A tryptophan on a strand, with glycine- and proline-bearing loops nearby, marks the binding site on this target, a DUF6194 domain-containing protein.

The target's sequence is: MTIAEIITMLQELDGTLVWRPGPGDGSPEIAWGDVFCYYAPDQVVPATGQPFATIVVKDYPGDDRSRLDRPDTFRVNVAAGRQEFIDRLGRQPRDAEPPGTDPSRSDTVMAHPVYGELGWLAVVNPGRRTEADVRALIRKAHSSARNRWQRRTVPRH

The starting design, a 65-residue helical minibinder, is: MSLDELAERIIKKLEGKGPEPDKHGEQLRELLKEDPEEYEKKIRRFIAALRDIYPKEIDKVIREN

Here is the predicted structure of the unmutated complex.
């Protein structure tokens, strides 16, 4: 899968805001080229709300185990939630990472190297093995984000 | 918590953590000095990106309890 294909899929999901940090939008330069996807029908990037999916194209000081500084390398991150994380990886989000885990491995559904304990999954350079998984994860995370948004904005009696 | 209060807490969290965290904290501080609407959007975007740059320092401050 290419970054462009993933962005197209994200943009087709109801109520999404796909934000690509770039010059003039106030974002820090190191983040330029990344992709953030929110359920935000008001089209405003939330200060405290989380995206349900991101694409990261470079290593960060606190997130460099995926070795994204390699040519043509990116990571798709998905807010899968606790149950989806367990279903995919066979362990709890807060369980210790298995010995020999290599977060830089491509085309493999893995825990997010930093946010895995919060139920985030990640795939470096999705290919034939994980394309269907990435699509399913994104659709599930979108549905969960939409449900959370609706619960916050609909009064309860 | 207001956006200004959130930004100030993030600036304080980054202070003294190194040249790059100090630089990003200063950039966020400069956004706070700019005036209305468009600058609020810029602050929101800056904070959203900082979560990926400094996940361990910022996630606790940003994440709702």
């Amino acid at each position: 899968m290419t970054i462009a294909e993933i962005i197209t899929m994200l943009q087709e999901l109801d109520g999404t805001l796909v934000w690509r940090p770039g010059p003039g939008d106030g974002s820090p330069e190191i983040a330029w080229g990344d992709v953030f996807c929110y359920y935000a029908p008001d089209q405003v990037v939330p200060a405290t709300g989380q995206p349900f999916a991101t694409i990261v194209v470079k290593d960060y000081p606190g997130d460099d185990r995926s070795r994204l500084d390699r040519p043509d390398t990116f990571r798709v991150n998905v807010a899968a939630g606790r149950q989806e994380f367990i279903d995919r990886l066979g362990r709890q989000p807060r369980d210790a990472e298995p010995p020999g885990t290599d977060p830089s491995r491509s085309d493999t559904v893995m825990a997010h190297p930093v946010y895995g304990e919060l139920g985030w999954l990640a795939v470096v350079n999705p290919g034939r093995r994980t394309e269907a998984d990435v699509r399913a994860l994104i659709r599930k995370a979108h549905s969960s984000a939409r449900n959370r948004w609706q619960r916050r904005t609909v009064p309860r009696h | 918590m207001s956006l200004d209060e959130l930004a100030e807490r993030i600036i304080k969290k980054l202070e003294g953590k190194g040249p790059e965290p100090d630089k990003h904290g200063e950039q966020l501080r400069e956004l706070l000095k700019e005036d209305p609407e468009e600058y609020e959007k810029k602050i929101r975007r800056f904070i959203a990106a900082l979560r990926d740059i400094y996940p361990k320092e910022i996630d606790k401050v940003i994440r709702e309890n």

All structures and binding outcomes here are computer predictions, not measurements. Each variant is made from and compared with the baseline, the best design so far.

What does Asp52Gln, in the binder's third helix, do? It is predicted to improve binding and becomes the baseline. The aspartate lies against target Phe36, close to the negative charge of target Asp34. Glutamine keeps the Phe36 contact and, being neutral, probably relieves the repulsion. Binder Arg44 also gains a hydrogen bond to the backbone of target Val45.

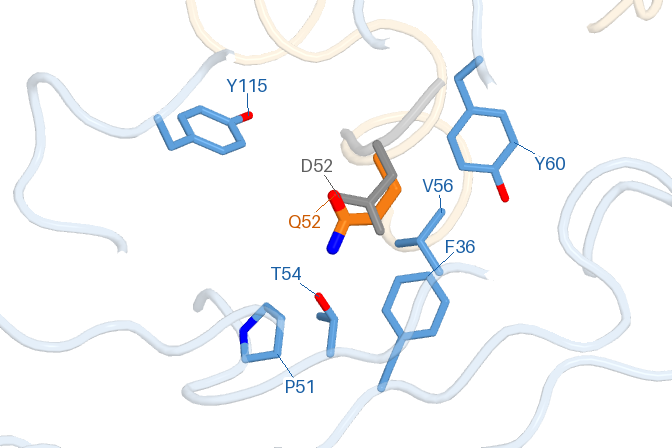
Asp52Gln is shown with the old side chain gray, the new one orange, and target residues including Phe36 and Tyr60 blue. Only one of the repeated predictions is pictured each time, with dashes for its possible hydrogen bonds; the text counts only contacts that most of the models share.

How does Pro55Ile, in the fourth helix, fare? It is expected to hurt. Proline rests on target Val114 and Tyr115, whereas isoleucine keeps only Tyr115, adding a hydrogen bond through its own backbone. The compact ring may fit this loop better than a branched chain.

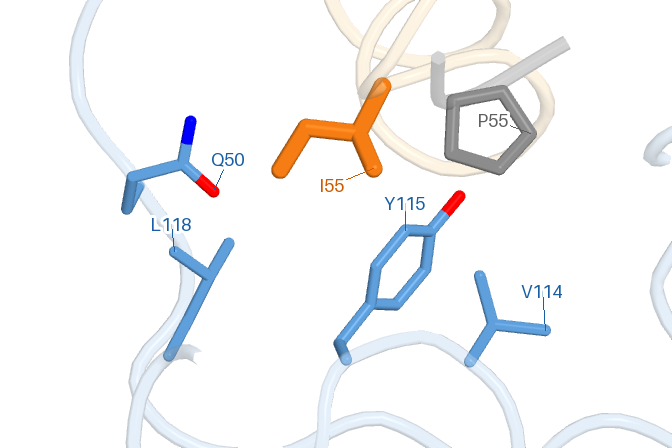
Pro55Ile appears with target Val114, Tyr115 and Leu118.

What follows from His24Arg, in the second helix? The variant is predicted to bind more weakly. Histidine's hydrogen bond to the backbone of target Gly26 gives way to one from arginine to the backbone of Ser27, perhaps a poorer arrangement for a long, flexible side chain.

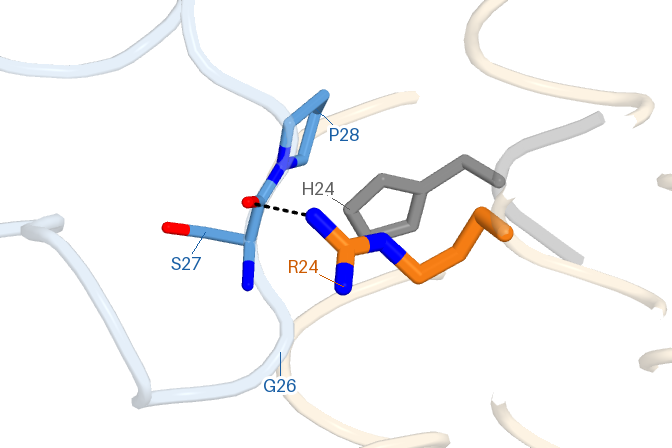
His24Arg is drawn beside target Gly26, Ser27 and Pro28.

Does Leu6Ser, in the first helix, matter? It is predicted to impair binding. Leucine only grazes target Ala47 and Thr48, but with serine, binder Arg51 also loses target Gln50 and binder Ile62 loses Thr48. The nonpolar leucine may help position the helices that do the touching.

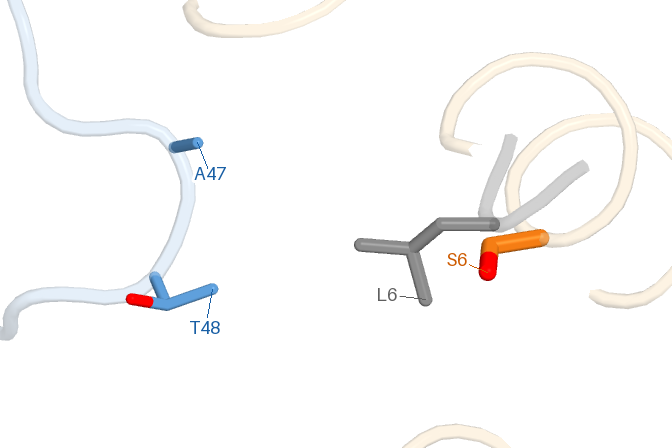
Leu6Ser appears with target Ala47 and Thr48.

What about Lys42Glu with Gln52Glu, both in the third helix? The pair is expected to reduce affinity. Glu42 stays against target Asp25 and Gly26 but lacks lysine's hydrogen bond to the Gly24 backbone. Glu52 adds contacts with target Val56 and Tyr60, yet restores a negative charge. Either acid could be unwelcome among the target's aspartates.

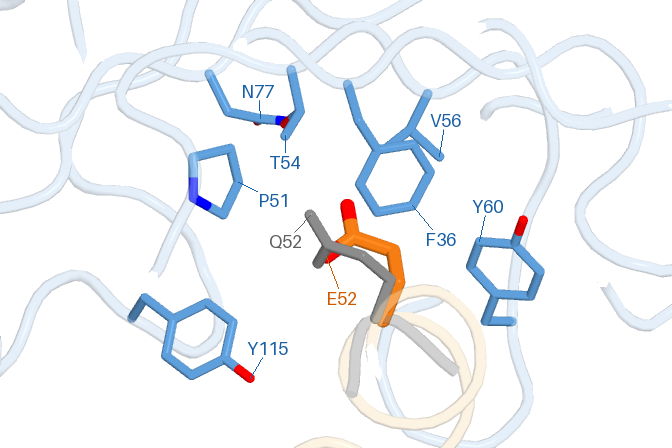
Gln52Glu is shown among target Phe36, Val56 and Tyr60.

How do Phe46Gln and Gln52Met, on the same helix, compare with the baseline? This variant is predicted to bind worse. Gln46 settles on target Pro28, which phenylalanine only brushes, and Met52 reaches target Tyr60 as well as Phe36. However, binder Arg45 loses its hydrogen bond to the target's Asp25 backbone, and binder Pro55 leaves target Val114. Neither change can be blamed alone.

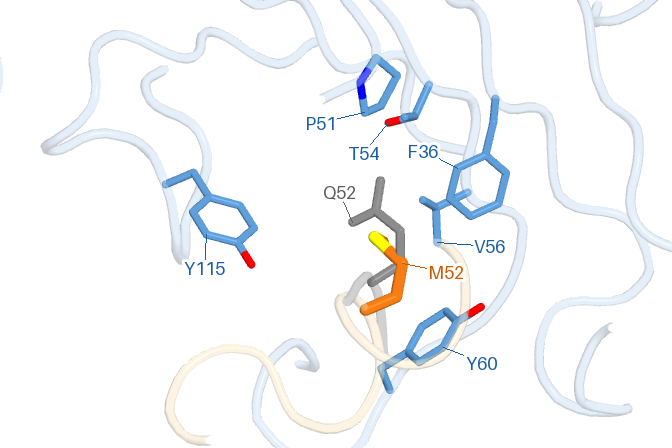
Gln52Met is drawn with target Phe36, Val56 and Tyr60.

And Lys42Thr with Gln52Phe? Together they are predicted to impair binding greatly. Lysine's hydrogen bond to target Gly24 and glutamine's contact with target Phe36 are at stake, but the variant cannot be placed reliably on the target, so no new contacts explain the result.

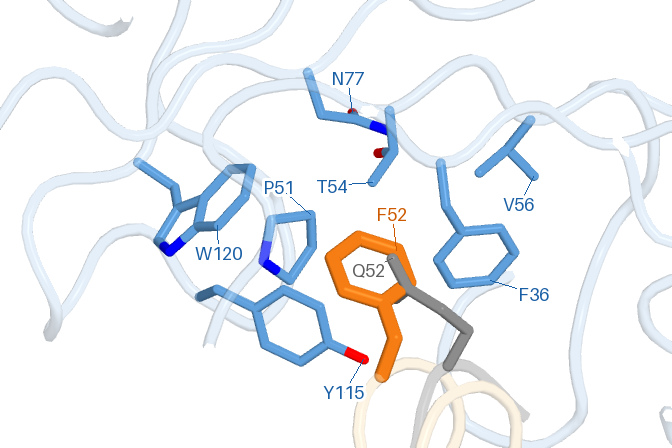
Gln52Phe appears with target Phe36, Tyr115 and Trp120.

What comes of Pro19Thr and Leu31Tyr, in the second helix? They are expected to help, and both join the baseline. Position 19 gives up its contact with target Ile30. Tyr31, unlike leucine, reaches target Gly26 and hydrogen-bonds to its backbone. Glycine leaves its backbone accessible to a hydroxyl, a plausible source of the gain, though the changes are not tested separately.

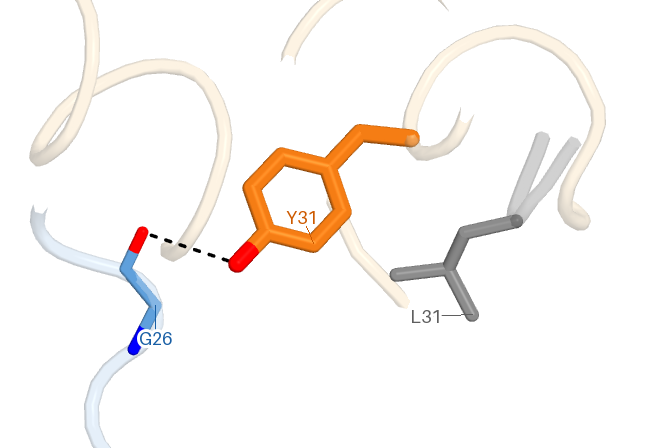
Leu31Tyr is shown by target Gly26, with the old binder laid onto the new pose.

How does Leu6Tyr fare alongside Asp59Asn, in the fourth helix? The variant is predicted to bind much more weakly. Tyrosine, like leucine, only skims target Ala47 and Thr48. Asparagine loses aspartate's hydrogen bond to target Tyr115 and hardly meets that residue. A carboxylate may be the better partner for its hydroxyl, although bulk at position 6 could also contribute.

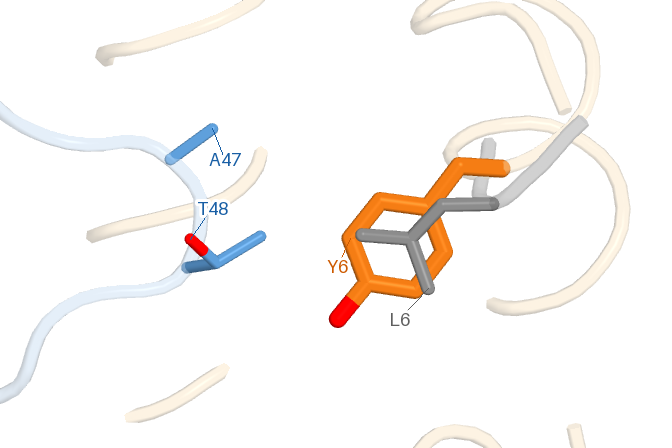
Leu6Tyr is drawn beside target Ala47 and Thr48.

What is the effect of Leu6Asp with Gln52Ile? They are expected to reduce affinity. Asp6 has no lasting contact with the target. In this baseline Gln52 hydrogen-bonds to target Asp34 and Tyr60, which isoleucine's side chain cannot do; it lies against target Phe36 and Pro51 instead. Either change may be responsible.

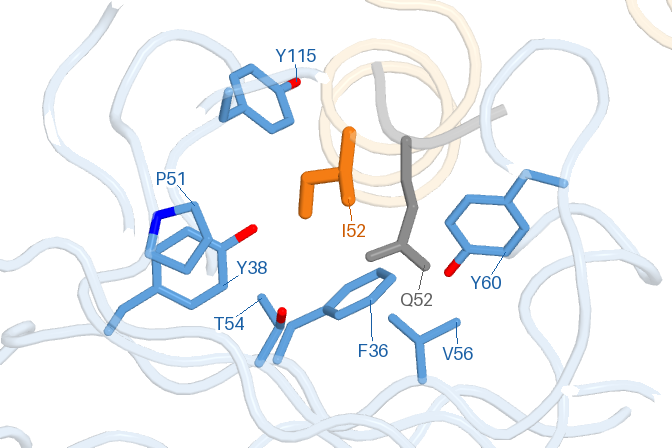
Gln52Ile appears among target Phe36, Pro51 and Tyr60.

What does Leu6Lys do by itself? It is expected to hurt. Lysine brushes target Ala47 and Thr48 much as leucine does, but binder Arg51 and Ile62 both lose their hold on Thr48. As with serine, this suggests that leucine supports the interface indirectly.

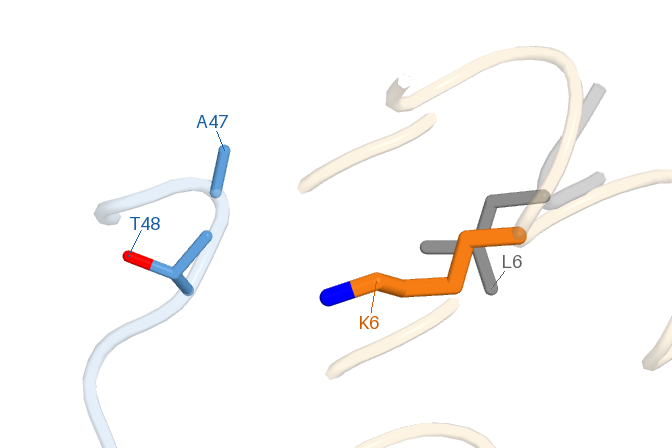
Leu6Lys is shown with target Ala47 and Thr48.

How do Arg44Pro and Phe46Met, in the third helix, work out? The variant is predicted to bind more tightly and becomes the baseline. Proline keeps contact with target Val45 and Ala47 but gives up Val44 and the hydrogen bond to the Val45 backbone. Methionine keeps target Pro28 but not Ser27. These reduced contacts do not explain the gain.

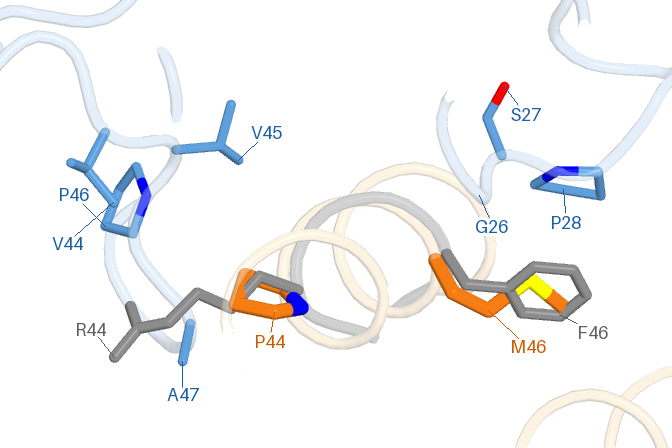
Arg44Pro and Phe46Met are drawn with target Pro28, Val45 and Ala47.

Does Glu40Lys, also in the third helix, make a difference? It is expected to enhance affinity and is carried forward. Neither side chain touches the target steadily. Reversing the charge may suit the site's acidic residues at a distance, or may steady the binder itself.

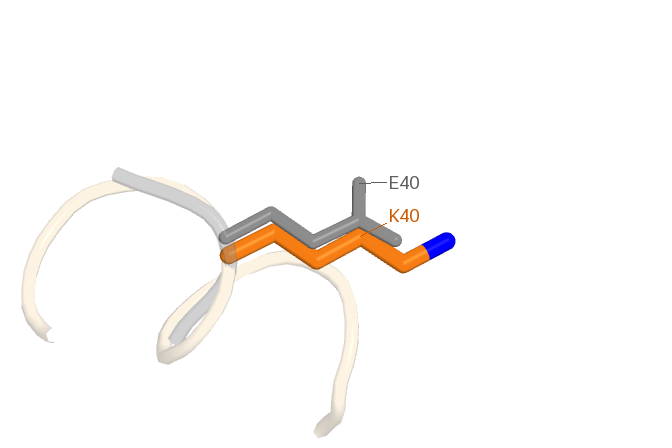
Glu40Lys is shown with no target residue close enough to be drawn.

What about Ile10Val, in the first helix, with Asn65Ser at the chain's end? The pair is predicted to improve binding, and both enter the baseline. Neither position has a lasting target contact before or after, but binder Gln52 gains a hydrogen bond to target Asp63, hinting at an indirect adjustment of the fit.

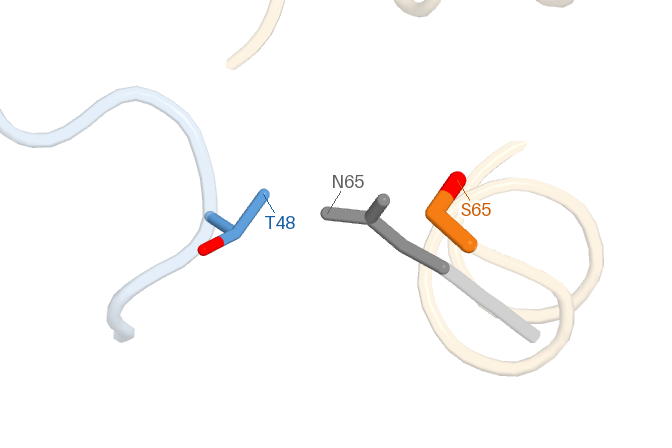
Asn65Ser appears with target Thr48.

Where do Met46Phe and Gln52Asn leave the design? Predicted binding is about the same, and the baseline stays. Phenylalanine regains target Ser27 alongside Pro28. Asparagine touches target Phe36 and Tyr60 but lacks the bond to Asp63. The shorter amide seems tolerated, unless the two changes offset each other.

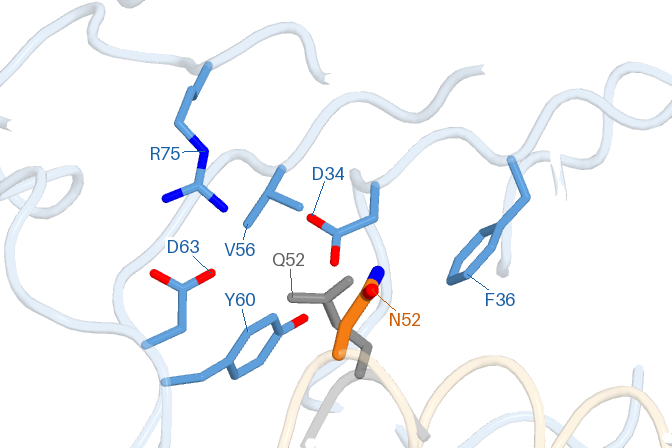
Gln52Asn is shown among target Phe36, Tyr60 and Asp63.

What happens with Met46Thr and, in the fourth helix, Ile62His? The variant is predicted to bind far worse. Thr46 keeps target Pro28 and adds a hydrogen bond to the Gly26 backbone, while His62 stays on target Thr48. Binder Arg51, however, loses target Thr48 and Gln50, and binder Gln52 trades target Asp63 for Asp34. Polar replacements at these nonpolar positions may shift the binder unfavorably.

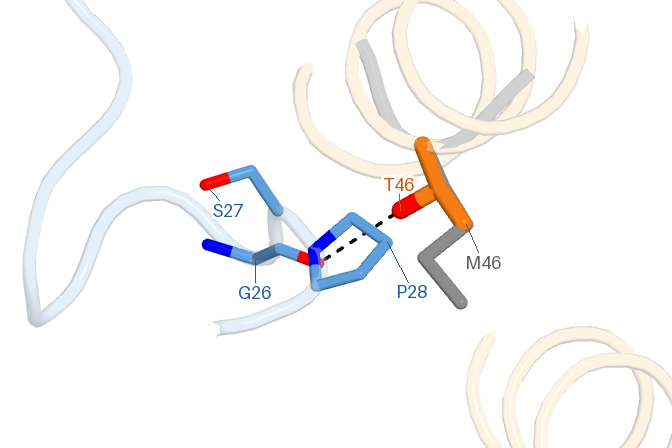
Met46Thr is drawn beside target Gly26, Ser27 and Pro28.

How does the design respond to Lys42Leu with Asp59Tyr? They are expected to reduce affinity sharply. Leucine only grazes target Asp25 and Gly26, where lysine rests on Gly26 and offers a positive charge. Tyr59 lies against target Tyr115 and Leu118 but lacks aspartate's hydrogen bond to Tyr115. That loss echoes Asp59Asn, though neither variant isolates it.

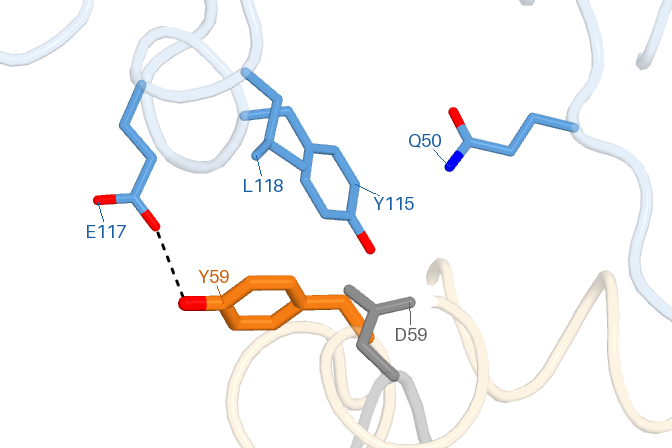
Asp59Tyr appears with target Tyr115, Glu117 and Leu118.

What do Pro44Asp and Ala48Thr bring to the third helix? They are predicted to impair binding severely. Asp44 adds target Pro46 and a hydrogen bond to the Ala47 backbone, and Thr48 presses on target Trp19 and Phe36, which alanine only brushes. Yet binder Arg45, Arg51 and Gln52 lose their respective links to target Val45, Thr48 and Asp63. Crowding or the added negative charge may outweigh the new contacts.

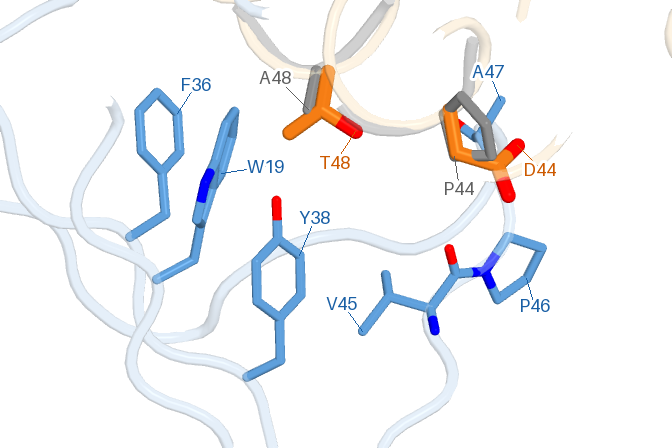
Pro44Asp and Ala48Thr are shown with target Trp19, Phe36, Pro46 and Ala47.

The best design overall carries Ile10Val, Pro19Thr, Leu31Tyr, Glu40Lys, Arg44Pro, Phe46Met, Asp52Gln and Asn65Ser, and is predicted to bind far better than the starting design.

Its sequence is: MSLDELAERVIKKLEGKGTEPDKHGEQLREYLKEDPEEYKKKIPRMIAALRQIYPKEIDKVIRES

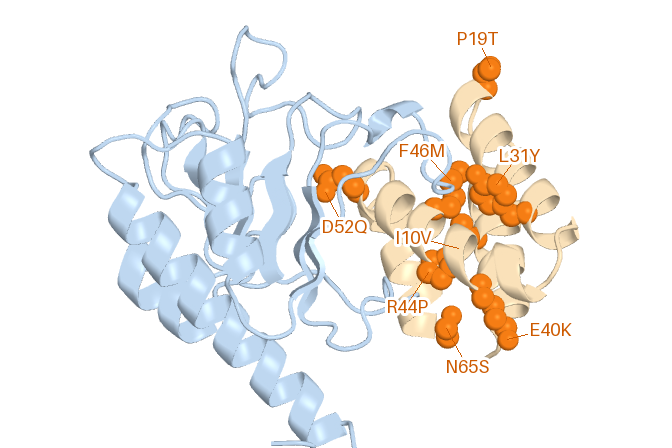
The whole final complex has the target pale blue, the binder pale orange, and side chains that differ from the start as orange spheres.

The predictions favor an interface carried by the binder's third and fourth helices. Nonpolar side chains cover the target: Met46 and Ala49 on target Pro28, Pro44 on target Ala47, Ile53 on target Ile30 and Tyr60, Pro55 on target Val114 and Tyr115, and Ile62 on target Thr48. Binder Tyr31, Arg45 and Arg51 hydrogen-bond to the target backbone at Gly26, Asp25 and Thr48 respectively, with Arg45 also lying on target Trp19.

On the binder, the predictions also favor a neutral amide at 52, lysine at 40 and leucine at 6 and, on evidence from paired changes only, lysine at 42, a small residue at 48 and aspartate at 59 to meet target Tyr115. They disfavor His24Arg and Pro55Ile and, less certainly, acids at 42 or 44, acidic or hydrophobic residues at 52, and polar ones at 46 or 62. Extra contacts alone are a poor guide to predicted affinity, especially when existing hydrogen bonds are lost in exchange.